Substitutions in a nanobody against a bacterial PIN domain-containing protein

The target is a PIN domain-containing protein from bacteria.

Target sequence: MIYLDTHIVVWLYAGLTAKLSDCAKHLINENELYISPIVRLELQYLYEIGRITEKSDDIVLELVSCLDLKVCKKDFNLIINQSVIINETRDPFERLIVSNASVDNHILLTKDYHILNHYENAVWD

Starting nanobody, numbered sequentially rather than by an antibody scheme: QVQLQESGGGLVQPGSSLRLSCAASGFTFDDYTMHWVRQAPGKGPEWVSSILWGGKKVNYATSVKGRFSISRDNPSKTLYLQMNSLRPEDSAVYYCARSSLGRPSQNLGYLDYRGQGTQVTVSS

The predicted pose of the binder on its target:
């Protein structure tokens, strides 16, 4: 299983596959796909501020239907405990998304170079 | 330019099998979700199946699930549809399509049709 950050979800939904690396395309093809519940919140936030044109639930339902995307059910208190330790980013969405994957050392697919430099199971190339 | 050329249709009896092919050129085939869509006379287009760029994630319409199998060969830029246990209601012109946005969607509005299709006729 692999976890997707919010940008990957947006690019998959928008069909911007040229933004995905060859490694990212391979991992998406070969693995079960998961998102943190925080990705659902960030998608809704991006919609509300006009950065994307579709609501979070519409995006997630489409990707559930087409890719069997799953929303993570890990213990939120464990995720929060992990997030207060991570201080490499000040973005609350990024902290929680990284923490959600790192609780069980799961792969996080992300292009964010701060995350790639600090989480050993963050992948792009 | 983008080209999609369907082949492999024919006139067959119920219960028969056919294998459709779609030869693609003019775009980076490996970047696209590919689809099969069919259209019977007097009906709107019906989405049949899709396959992700790497070939391991596939989807089927409920009407064909268990009988049809989609596959792709990225080195040869070819999409396939294996159709087994054919029924008269499967009779249609079959089109291959790429997602116009690369999106793995069953929404017909995002599909890019470029070929003439291949006729499948199932009758006794």
């Amino acid at each position: 299983m692999i976890y997707l950050d919010t940008h990957i979800v947006v690019w998959l939904y928008a069909g911007l596959t040229a933004k995905l690396s060859d490694c990212a395309k391979h991992l998406i093809n070969e693995n079960e796909l998961y998102i943190s519940p925080i990705v659902r919140l960030e998608l809704q936030y991006l919609y509300e501020i006009g950065r994307i044109t579709e609501k979070s639930d519409d995006i997630v339902l489409e990707l559930v239907s087409c890719l069997d995307l799953k929303v993570c059910k890990k213990d939120f208190n464990l995720i929060i405990n992990q997030s207060v330790i991570i201080n490499e980013t000040r973005d609350p969405f990024e902290r929680l998304i990284v923490s959600n994957a790192s609780v069980d050392n799961h792969i996080l697919l992300t292009k964010d170079y701060h995350i790639l430099n600090h989480y050993e199971n963050a992948v792009w190339d | 330019q983008v080209q999609l050329q369907e082949s492999g249709g024919g006139l067959v009896q119920p219960g028969s099998s056919l294998r459709l092919s779609c030869a693609a050129s003019g775009f980076t085939f490996d970047d696209y979700t590919m689809h099969w869509v069919r259209q019977a006379p007097g009906k709107g287009p019906e989405w049949v199946s899709s396959i992700l760029w790497g070939g391991k994630k596939v989807n089927y319409a409920t009407s064909v699930k268990g009988r049809f199998s989609i596959s792709r060969d990225n080195p040869s830029k070819t999409l396939y549809l294996q159709m087994n246990s054919l029924r008269p209601e499967d009779s249609a012109v079959y089109y291959c399509a790429r997602s116009s946005l690369g999106r793995p969607s069953q929404n017909l509005g995002y599909l890019d049709y470029r070929g003439q299709g291949t006729q499948v006729t199932v009758s006794s």

Every structure here is a computed model, and every effect on binding is predicted from such models, not measured.

1. Problem: What does Leu108Ile, in the nanobody's CDR3, do to the starting design? Solution: Computed binding goes up, and this mutant becomes the parent sequence. The substitution moves a hydrophobic side chain's branch point nearer the backbone. Neither residue keeps a steady contact with the target, so the contacts do not explain the gain.

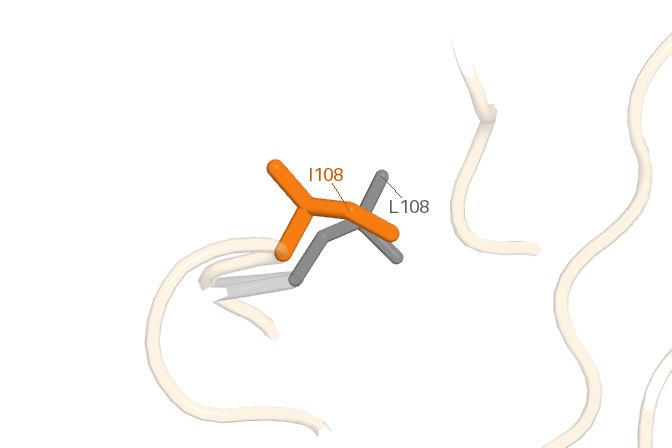
Leu108Ile, with the old side chain gray and the new one orange; target residues, blue in close-ups, are too distant to appear here. The close-ups each come from a single predicted structure, whose polar contacts are dashed; the text counts only contacts that most of the models share.

2. Problem: How does Gly102His, also in CDR3, compare with the parent sequence? Solution: The mutant is expected to be a much weaker binder. Glycine lightly brushes target Gly15 and Thr17, while histidine grazes only Gly15. The ring gains no contact, and this position may need glycine's small size or backbone freedom.

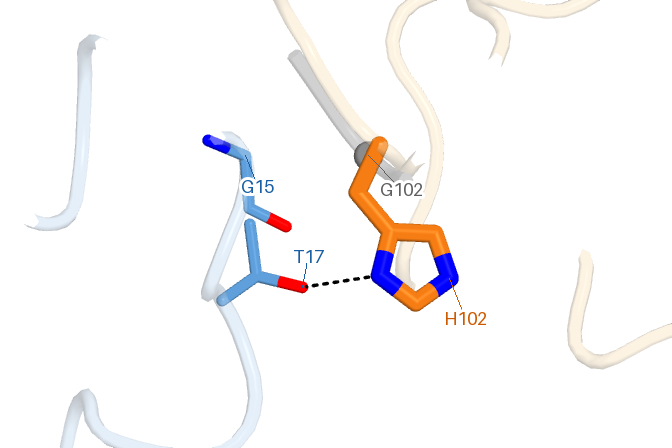
Gly102His beside target Gly15 and Thr17.

3. Problem: What happens when Asn59Ile replaces an amide in CDR2 with a hydrocarbon? Solution: Computed binding goes down sharply. Asparagine rests against target Cys66 and hydrogen-bonds to its backbone, whereas the mutant cannot be placed reliably on the target. An isoleucine side chain cannot form that bond, which may account for the loss.

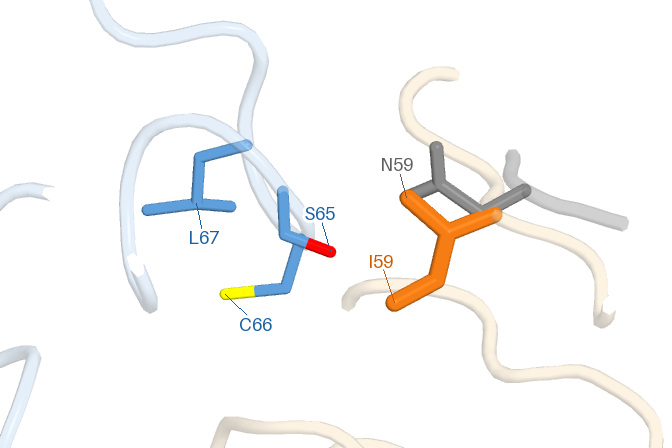
Asn59Ile with target Ser65, Cys66 and Leu67.

4. Problem: Suppose CDR3 carries Pro104Asn. What follows? Solution: A far weaker binder is expected. Proline lies against Cys66 and Leu67 on a target helix, and with asparagine the model finds no dependable binding arrangement. A flexible, polar residue probably replaces neither the ring's nonpolar fit nor its restraint on the loop.

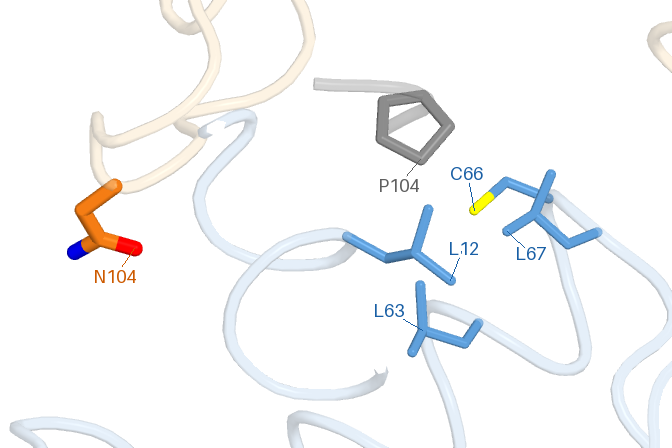
Pro104Asn, overlaid on the parent's pose, with target Leu12, Leu63, Cys66 and Leu67.

5. Problem: Which way does Gly102Tyr in CDR3 move the prediction? Solution: Computed binding goes down a long way. Glycine sits just within reach of target Gly15 and Thr17, but the tyrosine mutant has no trustworthy placement. As with histidine, a ring may be more than this part of the loop can accommodate.

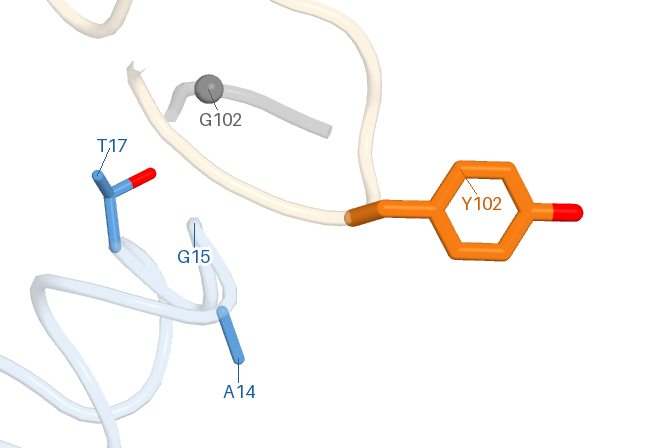
Gly102Tyr, overlaid on the parent's pose, with target Ala14, Gly15 and Thr17.

6. Problem: What is the effect of Arg103Leu, a change from charged to nonpolar in CDR3? Solution: This mutant is expected to bind much more weakly. Arginine hydrogen-bonds to the backbone of target Tyr13 and Ala14 and leans on Ala14 and Gly15. Leucine meets target Leu12 instead, and the hydrogen bond from nanobody Ser105 to target Glu62 also disappears. The end of this target helix seems better served by a hydrogen-bond donor than by hydrophobic contact.

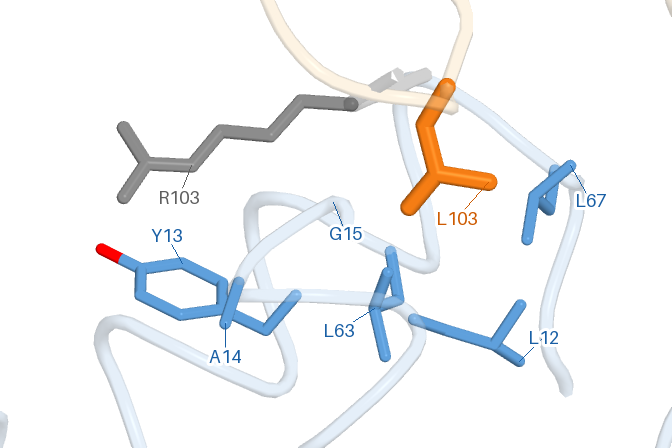
Arg103Leu among target Leu12, Tyr13, Ala14, Gly15, Leu63 and Leu67.

7. Problem: How does the nanobody fare with Gly54Arg in CDR2? Solution: Its computed binding goes down. Glycine's backbone hydrogen-bonds to target Asn29. Arginine gives up that bond, lies against target Lys25 and Asn29, and forms a salt bridge with target Asp22, while the backbone of nanobody Asp31 gains a hydrogen bond to target Thr17. However, the new positive charge sits near that of Lys25. Repulsion and the lost bond plausibly outweigh the additions.

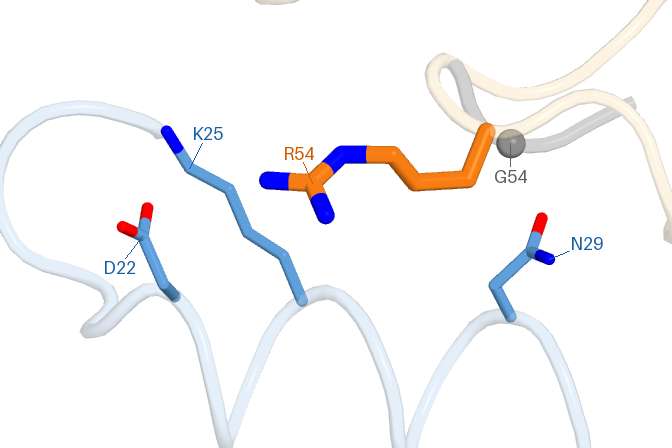
Gly54Arg with target Asp22, Lys25 and Asn29.

8. Problem: What comes of Lys56His, further along CDR2? Solution: The expectation is a weaker binder. Both residues contact target Asn29 and Glu30 and make a backbone hydrogen bond to Asn29. The difference is that lysine's salt bridge with Glu30 becomes a hydrogen bond. Histidine is mostly uncharged at neutral pH, which suggests that a full positive charge matters opposite this glutamate.

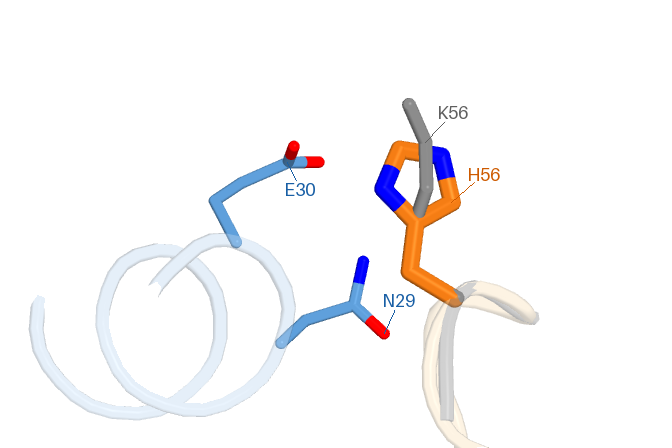
Lys56His beside target Asn29 and Glu30.

9. Problem: Consider Trp53Gln in CDR2. What is the result? Solution: Computed binding goes down steeply. Tryptophan nestles among target Leu12, Thr17, Leu20, Lys25 and Ile28 and hydrogen-bonds to the backbone of Lys25. With glutamine, no convincing complex emerges. An amide can still donate a hydrogen bond, but probably cannot cover this largely nonpolar patch as the broad indole ring does.

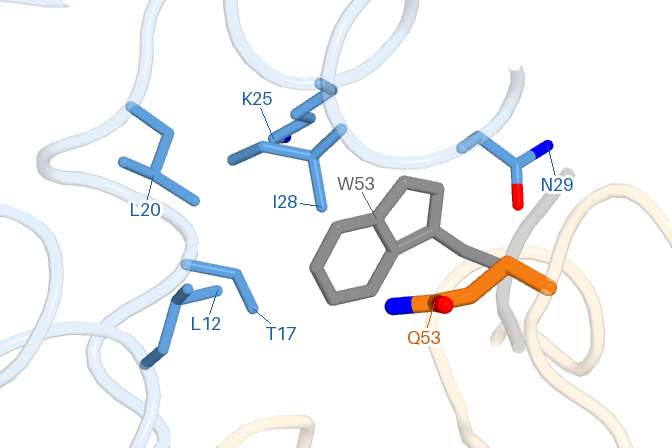
Trp53Gln among target Leu12, Thr17, Leu20, Lys25, Ile28 and Asn29.

10. Problem: Where does Pro104Ala in CDR3 leave the design? Solution: It is expected to be a weaker binder, though the drop is smaller than with asparagine. Proline's close fit against target Cys66 and Leu67 gives way to glancing contact with target Glu62 and Cys66. Alanine stays nonpolar, but presumably lacks the ring's surface and rigidity.

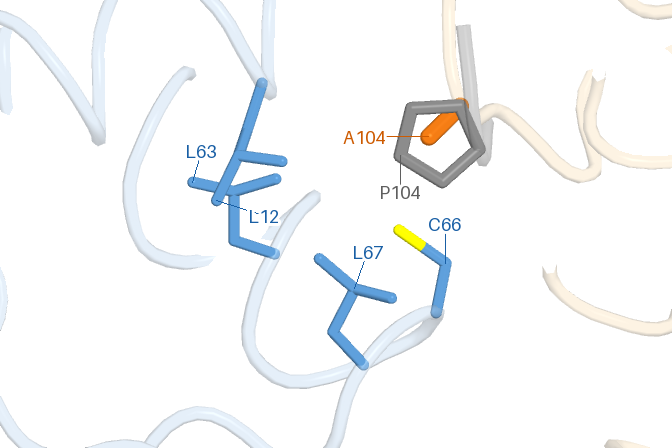
Pro104Ala with target Leu12, Leu63, Cys66 and Leu67.

11. Problem: What does Trp53Lys do in CDR2? Solution: It sends computed binding far down. Where tryptophan fits against target Leu12, Leu20, Ile28 and their neighbours, the lysine mutant's placement is uncertain. Like glutamine, lysine lacks the flat aromatic surface this patch appears to need, and its charge may also be unwelcome near target Lys25.

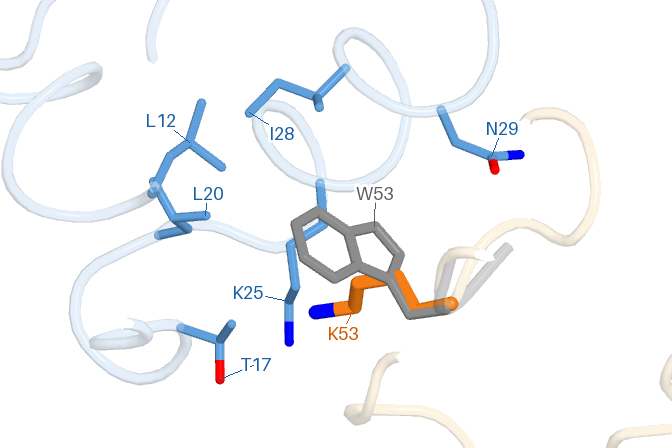
Trp53Lys, overlaid on the parent's pose, with target Leu12, Thr17, Leu20, Lys25, Ile28 and Asn29.

12. Problem: How does the prediction respond to Leu52Thr, next door in CDR2? Solution: A much weaker binder is expected. Leucine presses against target Asn29 and Leu67, and with threonine the model cannot settle on a reliable complex. The shorter, more polar side chain probably fails to supply the hydrophobic contact with Leu67.

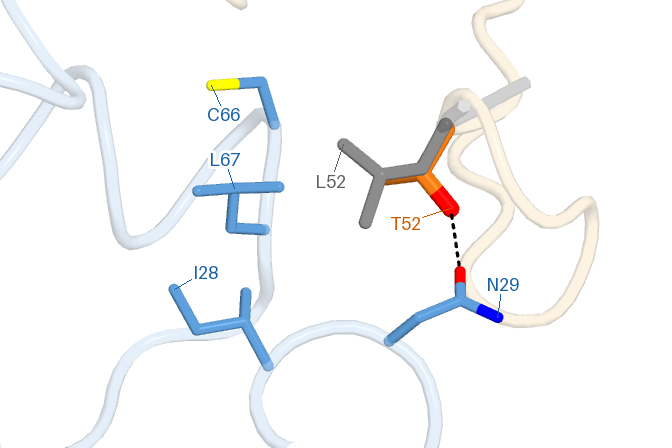
Leu52Thr with target Ile28, Asn29, Cys66 and Leu67.

13. Problem: Turning to CDR1, what happens with Asp31Pro? Solution: Computed binding goes down. Aspartate forms a salt bridge with target Lys25, whereas proline only skims target Thr17 and Lys25. Nanobody Asn59 gains a hydrogen bond to the backbone of target Ser65, but this apparently does not make up for the missing charge pair.

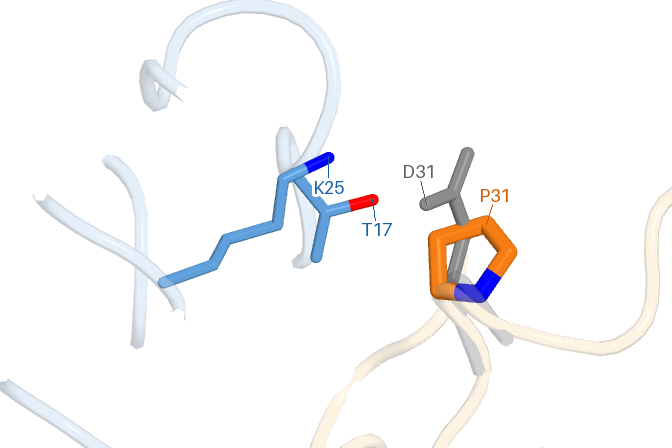
Asp31Pro beside target Thr17 and Lys25.

14. Problem: What is the outcome of Gly102Thr in CDR3? Solution: The mutant is expected to be a far weaker binder. Glycine's faint contacts with target Gly15 and Thr17 give way to a complex too uncertain to interpret. Threonine is much smaller than histidine or tyrosine, so the common cause may be very limited room or a backbone shape that glycine adopts most easily.

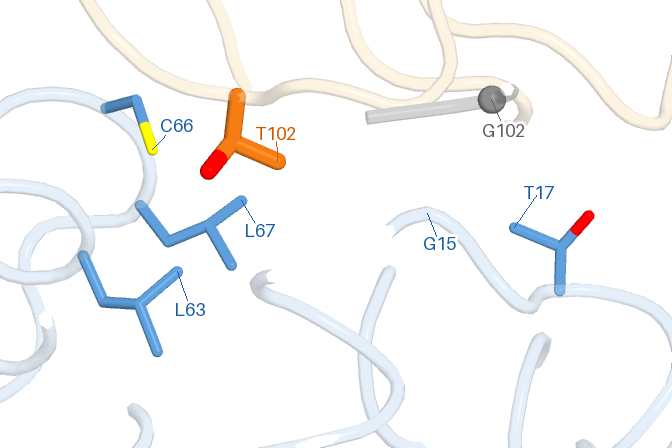
Gly102Thr, overlaid on the parent's pose, with target Gly15, Thr17, Leu63, Cys66 and Leu67.

15. Problem: Suppose CDR3 takes Leu101Gly. What changes? Solution: Computed binding goes up markedly, and this mutant, which retains Ile108, becomes the parent sequence. Leucine only brushes target Ala14, Gly15 and Leu16. Glycine hydrogen-bonds through its backbone to target Thr17, including a backbone-to-backbone link, and nanobody Leu52 gains contact with target Ile28. Removing the side chain probably lets the loop approach or turn so that its main chain can pair with the target.

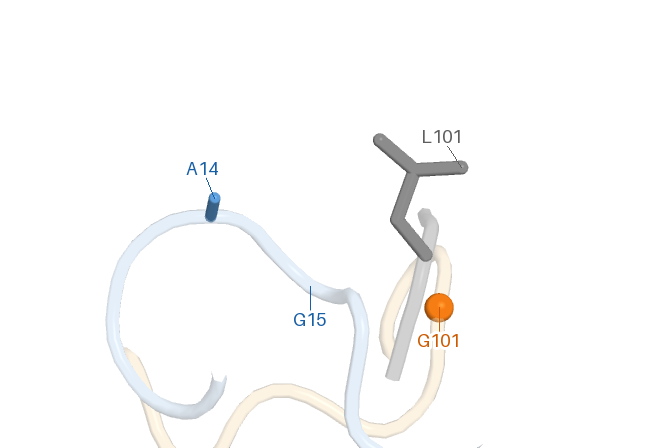
Leu101Gly beside target Ala14 and Gly15.

16. Problem: What does a charge reversal in CDR2, Lys57Glu, bring? Solution: The expected result is a much weaker binder. Lysine lies along target Asn29 and Leu33 and hydrogen-bonds to the backbone of target Asn31, while the mutant lacks a credible docking position. Glutamate cannot donate a side-chain hydrogen bond to a backbone carbonyl, and target Glu30 and Glu32 may repel it.

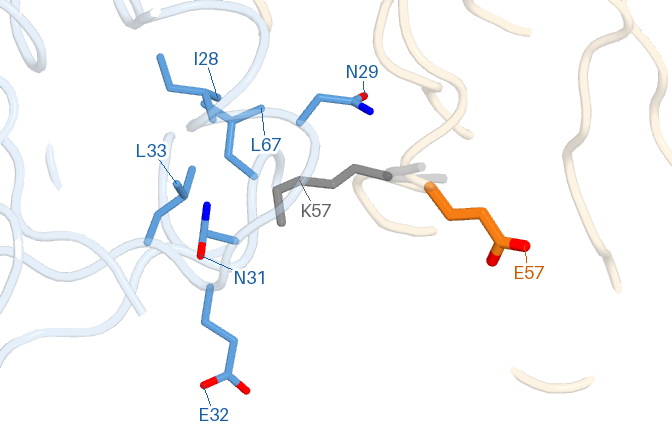
Lys57Glu among target Ile28, Asn29, Asn31, Glu32, Leu33 and Leu67.

17. Problem: How does Pro104Val in CDR3 compare with the parent sequence? Solution: Computed binding goes down heavily. Proline in this parent contacts target Leu12, Cys66 and Leu67, and valine keeps Cys66 and Leu67. Nanobody Arg103 gains contact with target Ala14, but nanobody Gly101 loses its hydrogen bonds to target Thr17, and nanobody Gln106 its bond to the backbone of target Ser65. Together with the asparagine and alanine mutants, this suggests that proline shapes the surrounding loop in a way that hydrophobicity alone cannot.

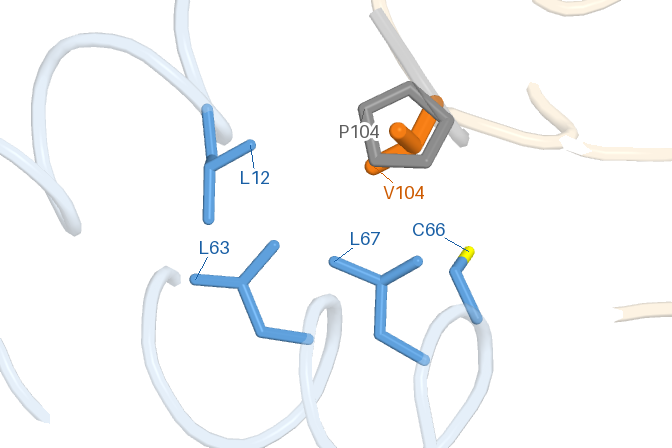
Pro104Val with target Leu12, Leu63, Cys66 and Leu67.

18. Problem: What follows from Ser105Tyr in CDR3? Solution: This mutant is expected to be a much weaker binder. Serine hydrogen-bonds to target Glu62, and with tyrosine no reliable interface is found. Tyrosine also has a hydroxyl, but carries it on a bulky ring, probably too far out to make the same bond.

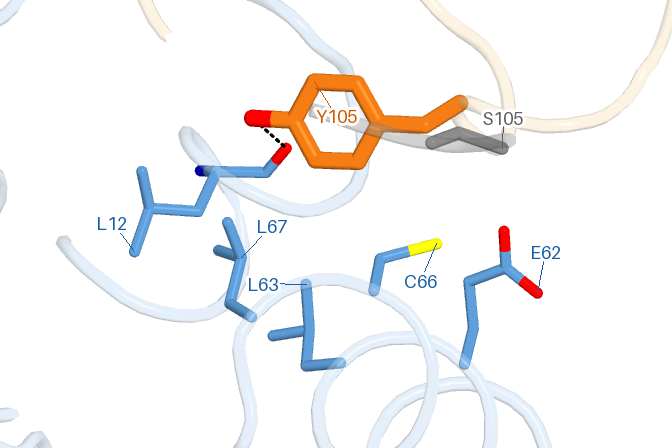
Ser105Tyr among target Leu12, Glu62, Leu63, Cys66 and Leu67.

The best design overall carries Leu101Gly and Leu108Ile, and it is expected to be a much stronger binder than the starting nanobody, with a confidently modelled interface.

Final sequence: QVQLQESGGGLVQPGSSLRLSCAASGFTFDDYTMHWVRQAPGKGPEWVSSILWGGKKVNYATSVKGRFSISRDNPSKTLYLQMNSLRPEDSAVYYCARSSGGRPSQNIGYLDYRGQGTQVTVSS

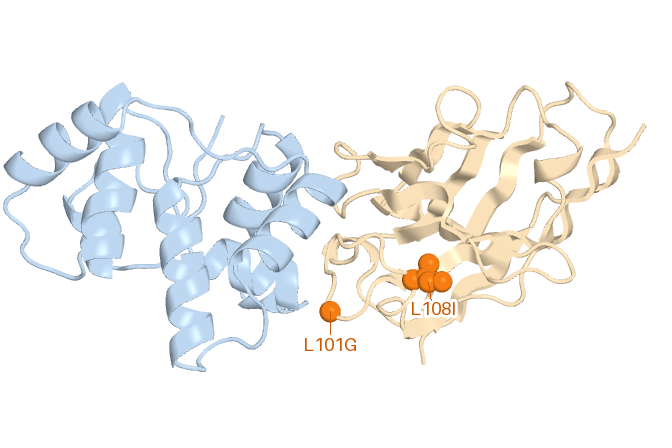
The whole final complex, with the target pale blue, the nanobody pale orange, and the Leu101Gly and Leu108Ile substitutions as orange spheres.

What, then, does this target want from a binder? In CDR2, the predictions favor a large aromatic residue, Trp53, on the patch around target Leu20 and Ile28, with hydrophobic Leu52 reaching target Ile28 and Leu67. The backbones of nanobody Gly54, Gly55 and Lys56 hydrogen-bond to target Asn29. The favored charge pairs are nanobody Asp31 with target Lys25 and nanobody Lys56 with target Glu30. Nanobody Lys57 and Asn59 supply side-chain donors for the target backbone at Asn31 and Cys66, respectively.

In CDR3, the predictions favor glycine at 101, where the backbone bonds to target Thr17, and glycine again at 102. They also favor a long hydrogen-bond donor, Arg103, for the backbone of target Ala14, the rigid ring of Pro104 against target Leu12, Cys66 and Leu67, and a small hydroxyl-bearing residue, Ser105, facing target Glu62. Nanobody Gln106 adds hydrogen bonds to target Ser65, though no substitution tests it, and isoleucine is preferred to leucine at 108 without any steady target contact.

The predictions argue against adding bulk at nanobody positions 54, 102 or 105, replacing Trp53 or Pro104, making position 52 smaller and polar, trading the donors at 59 and 103 for hydrocarbons, and removing or reversing the charges at 31, 56 and 57. New contacts need not raise computed binding when they cost existing hydrogen bonds or bring like charges together.